Designing a nanobody against UlaG

How can a binder grip a surface where a loop rich in charged and polar groups runs between hydrophobic patches on helices and strands? Covering nonpolar side chains is generally favorable, but any polar group buried along the way needs a partner to replace water. This is the problem posed by a site on the bacterial L-ascorbate-6-phosphate lactonase UlaG.

Target sequence: MSKIQEITRESWILSTFPEWGTWLNEEIEQEVVPEGNFAMWWLGCVGVWIKTPGGANLCMDLWCGRGKSTKKVKDMVRGHQMANMAGVRKLQPNLRAAPMVLDPFAINEVDFILASHYHSDHIDVNVAAAIVNNPKLDHVKFVGPWHCAELWKNGVCLKSVLLL

Starting nanobody: EVQLQASGGGLVQAGGSLRLSCAASRSIIRFNAMGWYRQAPGKQRELVASIRSYGIEHYPDSVKGRFAISRDNAENTVYLQMNSLKPEDTAVYYCNTRIPAGREFWGQGTQVTVSS

Here is the predicted structure of the unmutated complex.
């Protein structure tokens, strides 16, 4: 059973040990996109944030979940590409090859949470919990293919999802 | 252009029930969050129920257990069932929807009066 109300910013911090704080959250929030353009941010792994001139915010494949346990992962290779790009964070309670660049609990505005497919680094229960538990984000739509919809329904108790 | 039409208000005795309806001019209820708010004279408008596009409902403590929001996607209508009504529930009730980029549409209000 999913216990979505037990997933909090504190539980997320203690399980994932993020290092970026809210700097990128604030940058995205403050960006004003001129007509004829869009803004795009890479969110680490495969995640992308897009902001439009009308102020619509689309967040695809954001992964804010825990990395691999250092005690159980003998094949975490020194010099892994993503770790080299983001730097190795020796105080993290777990290892992520991709950096944790966004605080999902500090998202103040988003319109769509999109998932391209069901793998765990494209769909994340912490992101979904942060959105669902935030009353200011009651307008947000979850959009994805059927397997992603099932993961959201089982993981955070969504009753319906917009299917691709 | 989204048009919302709230109806079903009226005068009711304390302890009674009413069901409010909010009909939308387009097929928006399936895709968007819908909410019911109320405003008594001299007070700020306050949320009394919401239902999100993915079906999760929210209620403030003042109405939890007494009010229930629901939607009928085929009829493009959102409902507010109000039970165990109290005089302090007297207000003008409004429905709204919130859509991408921070935009909102509001229906005209319907008066609910609960006599003691």

All structures and binding outcomes here are predictions from a modeled interface, not measurements. Residues are numbered sequentially along each chain, not by an antibody scheme, and belong to the nanobody unless marked as the target's. Each trial is made on, and compared with, the working design, the best one up to that point.

Trial 1. Q: What does S53A do in CDR2? A: It is predicted to be harmless, with no real gain. S53 hydrogen-bonds to target V140 and S160. A53 instead rests against target H139 and makes a backbone hydrogen bond with target D138, while F31 loses its bond to target K141. These trades appear to cancel, and the working design keeps serine.

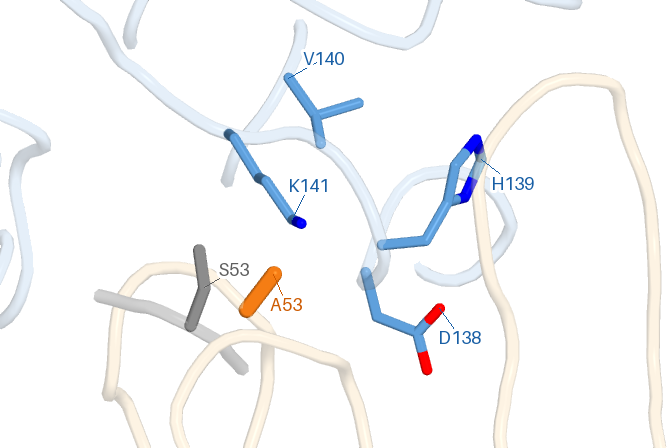
S53A beside target D138, H139, V140 and K141, with the old side chain gray, the new one orange and target residues blue. In every panel, a dashed line is a polar contact in that particular model; the text counts only contacts that most of the models share.

Trial 2. Q: How does I56S fare in CDR2? A: It is predicted to impair binding severely. I56 only grazes target V132, V156, C157 and L158, yet with serine the complex cannot be modeled reliably. A small polar side chain may leave this nonpolar patch poorly covered. I56 stays.

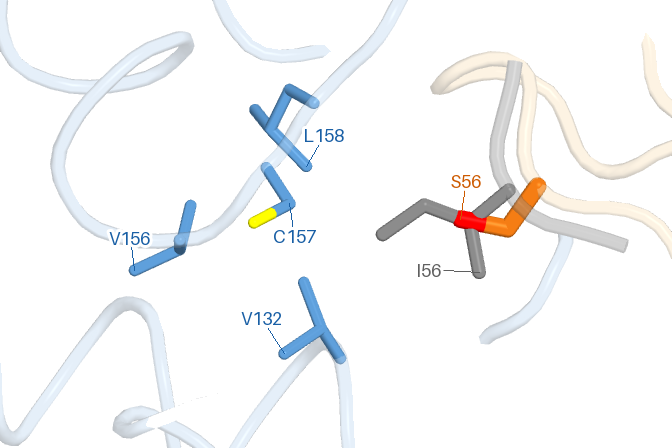
I56S near target V132, V156, C157 and L158.

Trial 3. Q: What follows from R52Q/R98Y, in CDR2 and CDR3? A: The predicted effect is strongly negative. R52 bonds to the backbone of target V132 and lies against target D138, with which R98 forms a salt bridge. The variant has no dependable pose. Removing both positive charges beside that aspartate is a plausible cause, though their shares cannot be separated. Both arginines remain.

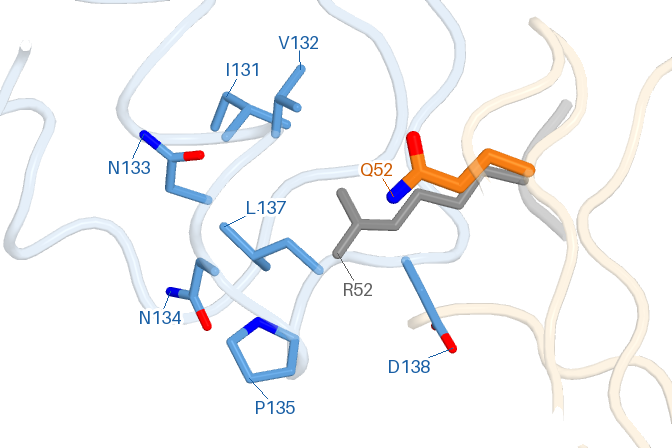
R52Q laid onto the earlier design's pose, near target V132, P135 and D138.

Trial 4. Q: What is the effect of P100V in CDR3? A: It is predicted to weaken binding. P100 sits against target D111 and F112, whereas the valine variant's placement is uncertain. Valine is also nonpolar, so the loss may reflect the way proline's ring shapes the loop. Proline is retained.

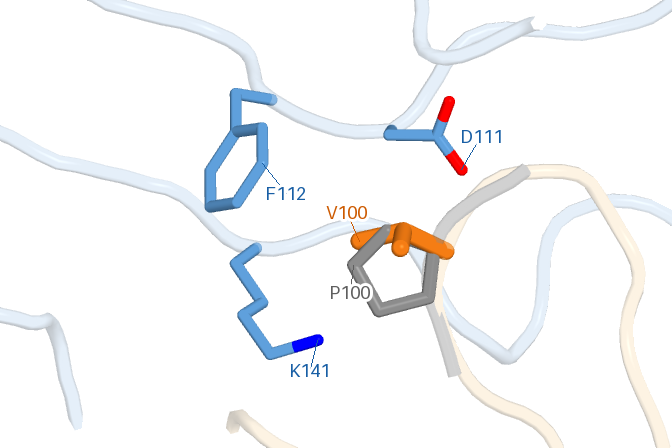
P100V near target D111, F112 and K141.

Trial 5. Q: How does I56Y/I99L, in CDR2 and CDR3, compare? A: It outperforms the working design in silico and replaces it. Where I56 made glancing contact, Y56 lies against target V132, C157 and L158 and hydrogen-bonds to the backbone of target V156. Position 99 just brushes target D111 with either side chain. Tyrosine's broad ring and polar tip offer the likelier explanation, but the substitution is not tested alone.

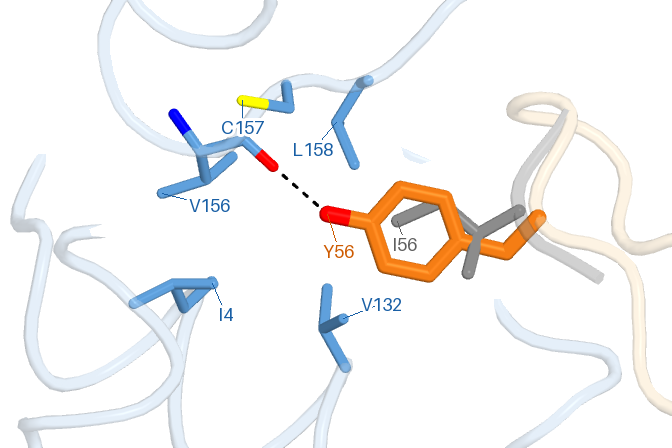
I56Y among target I4, V132, V156, C157 and L158.

Trial 6. Q: What comes of F31D/S53Q, in CDR1 and CDR2? A: The pair is predicted to improve binding. D31 gives up phenylalanine's contact with target L162 and its backbone bond to target K141. Q53 replaces serine's bonds by lying along target K141 and F142 and bonding to the latter's backbone. The pose shifts: R52 moves its backbone bond from target V132 to I131, Y54 leaves target V132, A33 moves from target H139 to D138, and S50 bonds to that aspartate. Glutamine's reach may help, but credit cannot be divided. Both substitutions carry forward.

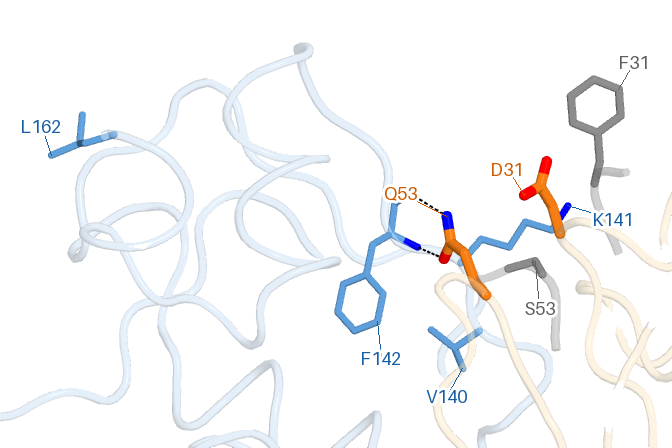
S53Q and F31D with target V140, K141, F142 and L162.

Trial 7. Q: What does R52Y/Y54F do in CDR2? A: It is predicted to be very harmful. R52 now bonds to the backbone of target I131, L137 and V140, and Y54 nestles against target F142, A149, W152 and K153. No reliable pose emerges for the variant. Tyrosine probably cannot reproduce arginine's spread of hydrogen bonds, although losing the hydroxyl at 54 may also count. The working design is unchanged.

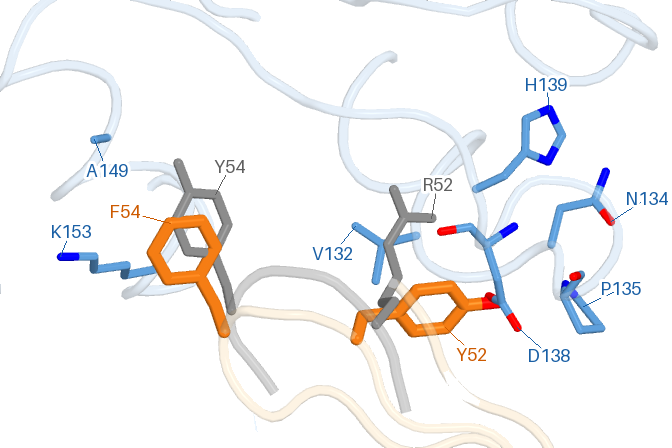
R52Y and Y54F laid onto the earlier design's pose, near target V132, D138, A149 and K153.

Trial 8. Q: What happens with A101L in CDR3? A: It is predicted to strengthen binding. A101 offers a backbone hydrogen bond to target D111. L101 keeps that bond and adds side-chain contact with target A56 and D111, suggesting that the larger nonpolar group fills available space without disturbing the loop. Leucine joins the working design.

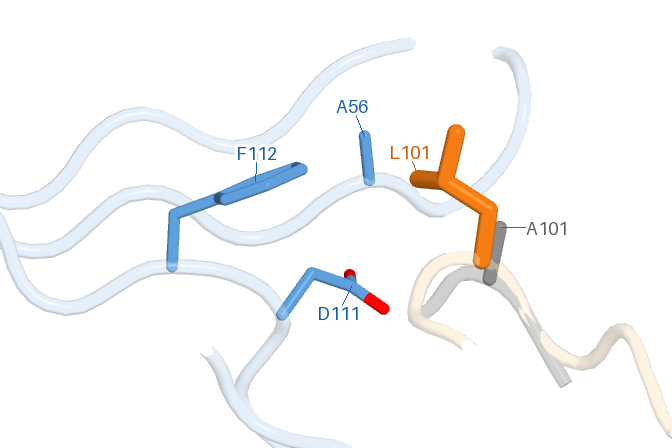
A101L beside target A56, D111 and F112.

Trial 9. Q: How does S50A/R52Y fare in CDR2? A: It underperforms badly in silico, and its position on the target is unresolved. S50 by now has only marginal contact with target D138, while R52 holds the surrounding backbone. R52Y, shared with trial 7, is the likelier cause. Neither substitution is kept.

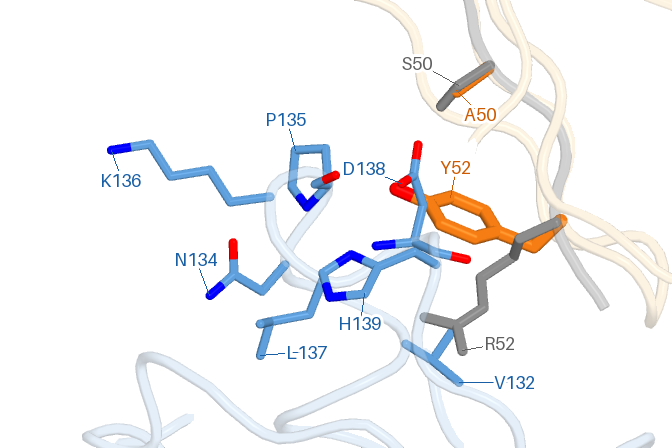
R52Y and S50A laid onto the earlier design's pose, near target P135, L137, D138 and H139.

Trial 10. Q: What about R52L/L99M, in CDR2 and CDR3? A: The pair is predicted to weaken binding greatly, and yields no trustworthy pose. L99 scarcely meets target H139, so suspicion falls on position 52, where a leucine side chain cannot donate hydrogen bonds to target I131, L137 or V140. The pair is set aside.

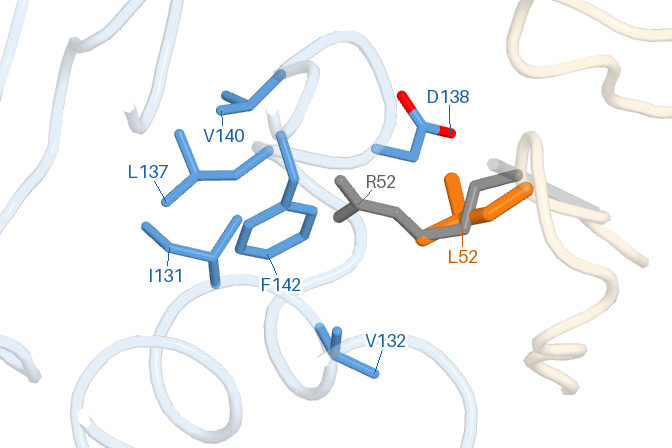
R52L laid onto the earlier design's pose, near target I131, L137, D138 and V140.

Trial 11. Q: What results from R52N/L99V at the same positions? A: The predicted effect is sharply negative. N52 still touches target D138 but makes none of arginine's backbone bonds, and V99 remains peripheral. Q53 loses target F142 and Y54 loses target W152, despite new bonds from D31 and Q53 to target K141 and from Y54 to target F142. Polarity at 52 seems insufficient without arginine's length and charge. The working design stands.

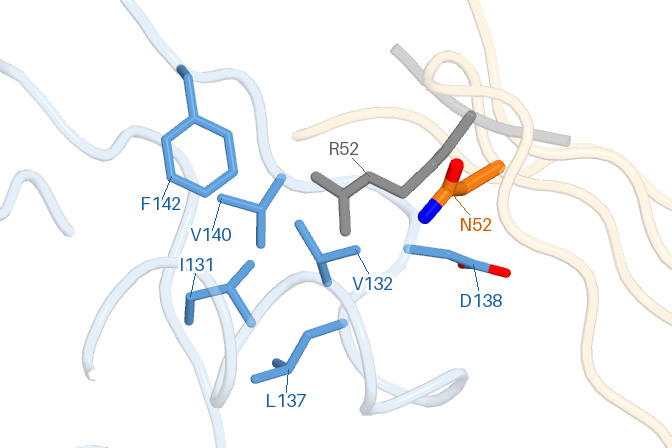
R52N among target I131, L137, D138 and V140.

Trial 12. Q: How does N32G/A33V perform in CDR1? A: It is predicted to impair binding heavily. G32 loses asparagine's hydrogen bond to target K141. V33 adds target H139 to alanine's contact with target D138, but Y54 comes away from target F142. The missing bond, a looser backbone or crowding by valine could each contribute. N32 and A33 stay.

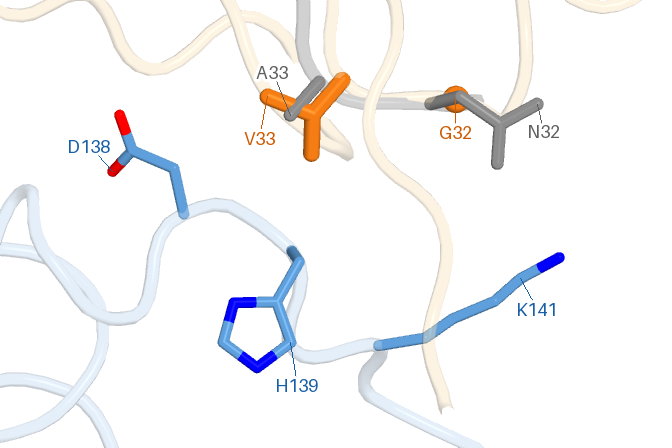
A33V and N32G near target D138, H139 and K141.

Trial 13. Q: What do Q53T/L99F do, in CDR2 and CDR3? A: Together they are predicted to be very harmful. T53 has no lasting contact where Q53 engaged target K141 and F142, and F99, like leucine, only skims target H139. D31 gains a bond to target K141, but R52 and R98 lose theirs to the backbone of target V140 and P135, respectively. Threonine may be too short for this pose, though phenylalanine could share the blame. Neither is adopted.

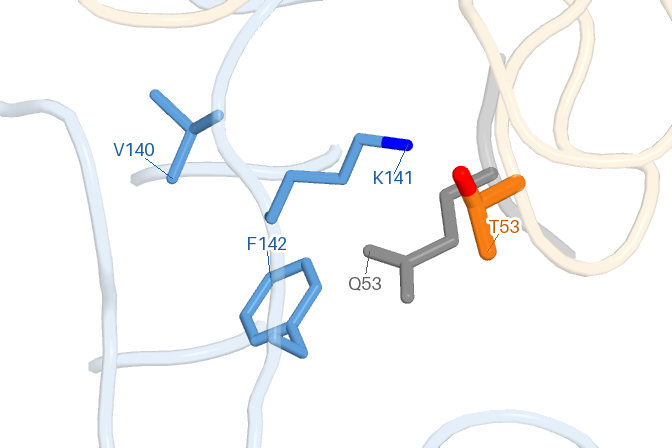
Q53T beside target V140, K141 and F142.

Trial 14. Q: What is the outcome of D31W/N32L in CDR1? A: It underperforms by a wide margin in silico, with no settled pose. D31 is only lightly in touch with target K141, but N32 hydrogen-bonds to it. As in trial 12, removing the amide may be costly, although tryptophan's bulk is another candidate. The working design keeps D31 and N32.

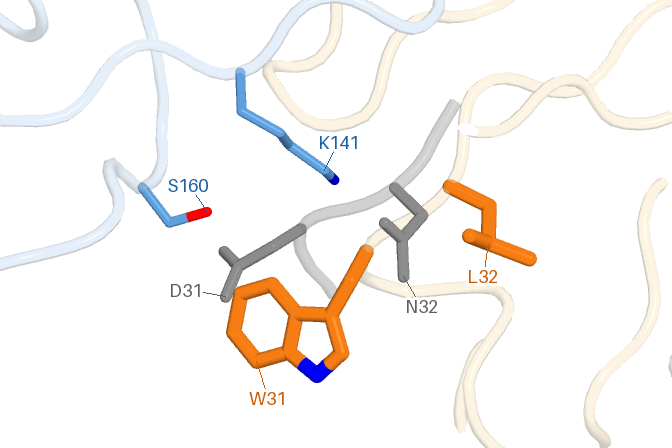
D31W and N32L near target K141 and S160.

Trial 15. Q: What does Q53L do in CDR2? A: It is predicted to weaken binding drastically. L53 makes only faint contact with target K141 and F142 and loses the bond to the latter's backbone. Added contact between R52 and target I131 and V132 does not compensate. Since leucine is similar in size, glutamine's amide and unbranched stem appear to matter in this pose. Q53 stays.

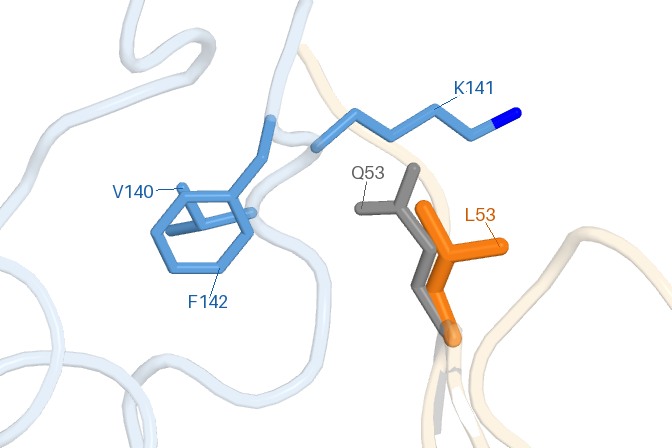
Q53L beside target V140, K141 and F142.

Trial 16. Q: How does Y54H/L99G, in CDR2 and CDR3, compare? A: Its predicted effect is strongly negative, and the modeled placement is doubtful. Histidine's smaller, more polar ring may cover target F142, W152 and K153 less well than tyrosine does. Glycine could also loosen CDR3, even though L99 hardly touches the target. Both substitutions are dropped.

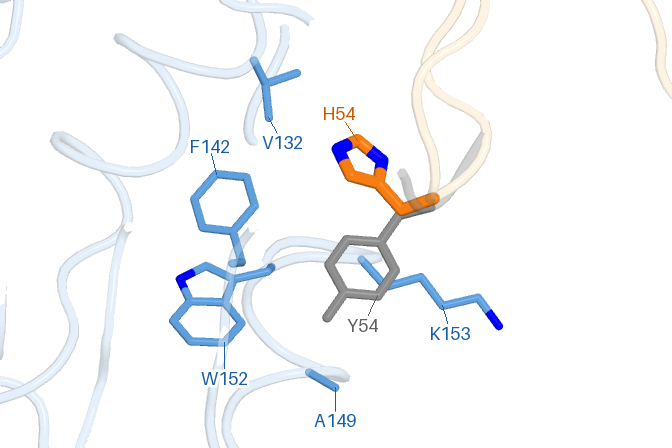
Y54H laid onto the earlier design's pose, near target F142, W152 and K153.

Trial 17. Q: What follows from Y54V in CDR2? A: It is predicted to impair binding severely. V54 keeps contact with target F142 but not with target W152 or K153. R52 trades its backbone bond to target V140 for bonds to target V132 and N134, while A33 and H58 lose target D138 and P135, respectively. Valine appears too small to span from strand to helix. Tyrosine remains.

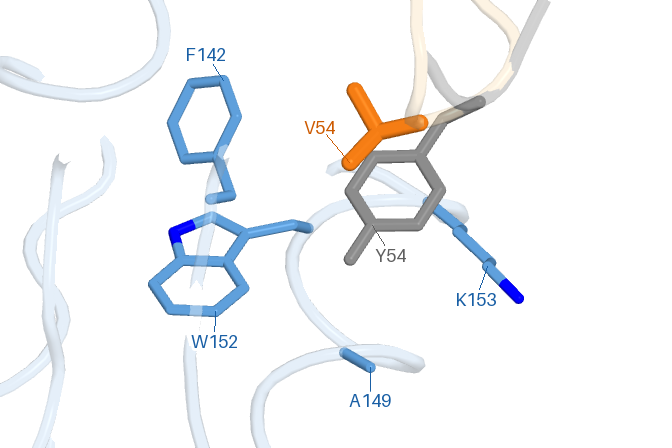
Y54V with target F142, A149, W152 and K153.

Trial 18. Q: What comes of Y54E/P100D, in CDR2 and CDR3? A: The pair underperforms markedly in silico. E54 leaves tyrosine's site for target L158 and K159. D100 forms a salt bridge with target K141 but gives up proline's fit against target D111, F112 and H139. R52's bonds rearrange, and Q53 loses its bond to target F142. The new charge pair apparently cannot repay the lost packing, and neither substitution is kept.

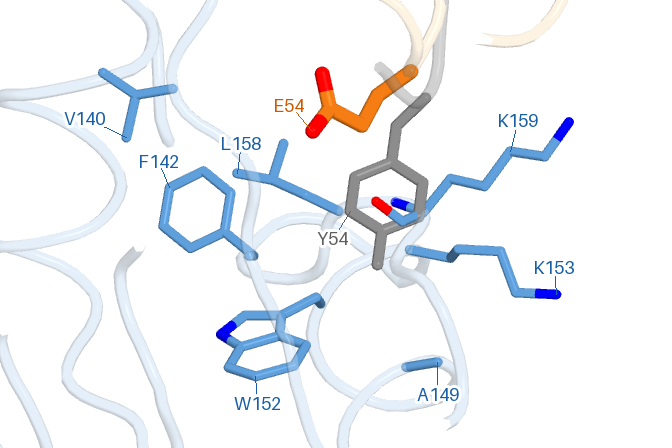
Y54E near target F142, W152, K153, L158 and K159.

The best design overall is that of trial 8, carrying F31D/S53Q/I56Y/I99L/A101L. It is predicted to bind far better than the starting nanobody, and its interface is modeled with confidence.

Final nanobody: EVQLQASGGGLVQAGGSLRLSCAASRSIIRDNAMGWYRQAPGKQRELVASIRQYGYEHYPDSVKGRFAISRDNAENTVYLQMNSLKPEDTAVYYCNTRLPLGREFWGQGTQVTVSS

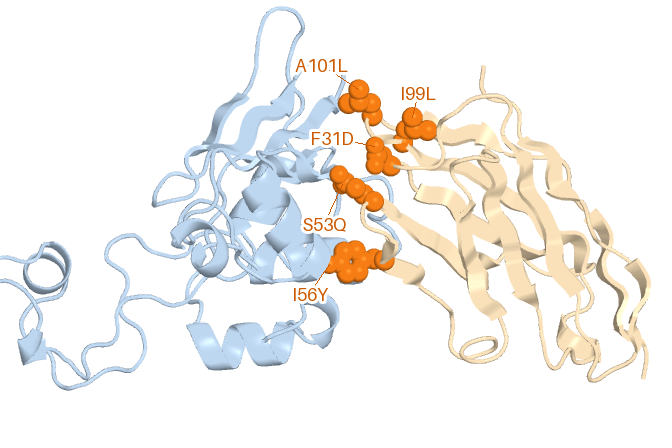
The final complex, with the target pale blue, the nanobody pale orange and side chains that differ from the start as orange spheres.

For this target, the predictions favor long, positively charged hydrogen-bond donors at the loop around its D138. R52 bonds to the backbone of target I131, L137 and V140. R98 pairs with target D138 and bonds to target P135, K136 and H139. Every variant replacing either arginine is predicted to be much worse, although each carries a second substitution. Along the adjoining strand, the preference is for amides, with N32 bonding to target K141 and Q53 to the backbone of target F142.

Around this polar center, the predictions favor large aromatic rings: Y54 against target F142, W152 and K153, and Y56 against target V132, its bond now going to the backbone of target W152. CDR3 is best served by proline at 100, against target D111, F112, H139 and K141, and leucine at 101, against target A56 and D111. A33 and H58 add supporting contact, while positions 31 and 99 contribute little directly. The modeled outcomes argue against shrinking either tyrosine, exchanging the arginines or amides for nonpolar groups, and giving up proline's ring.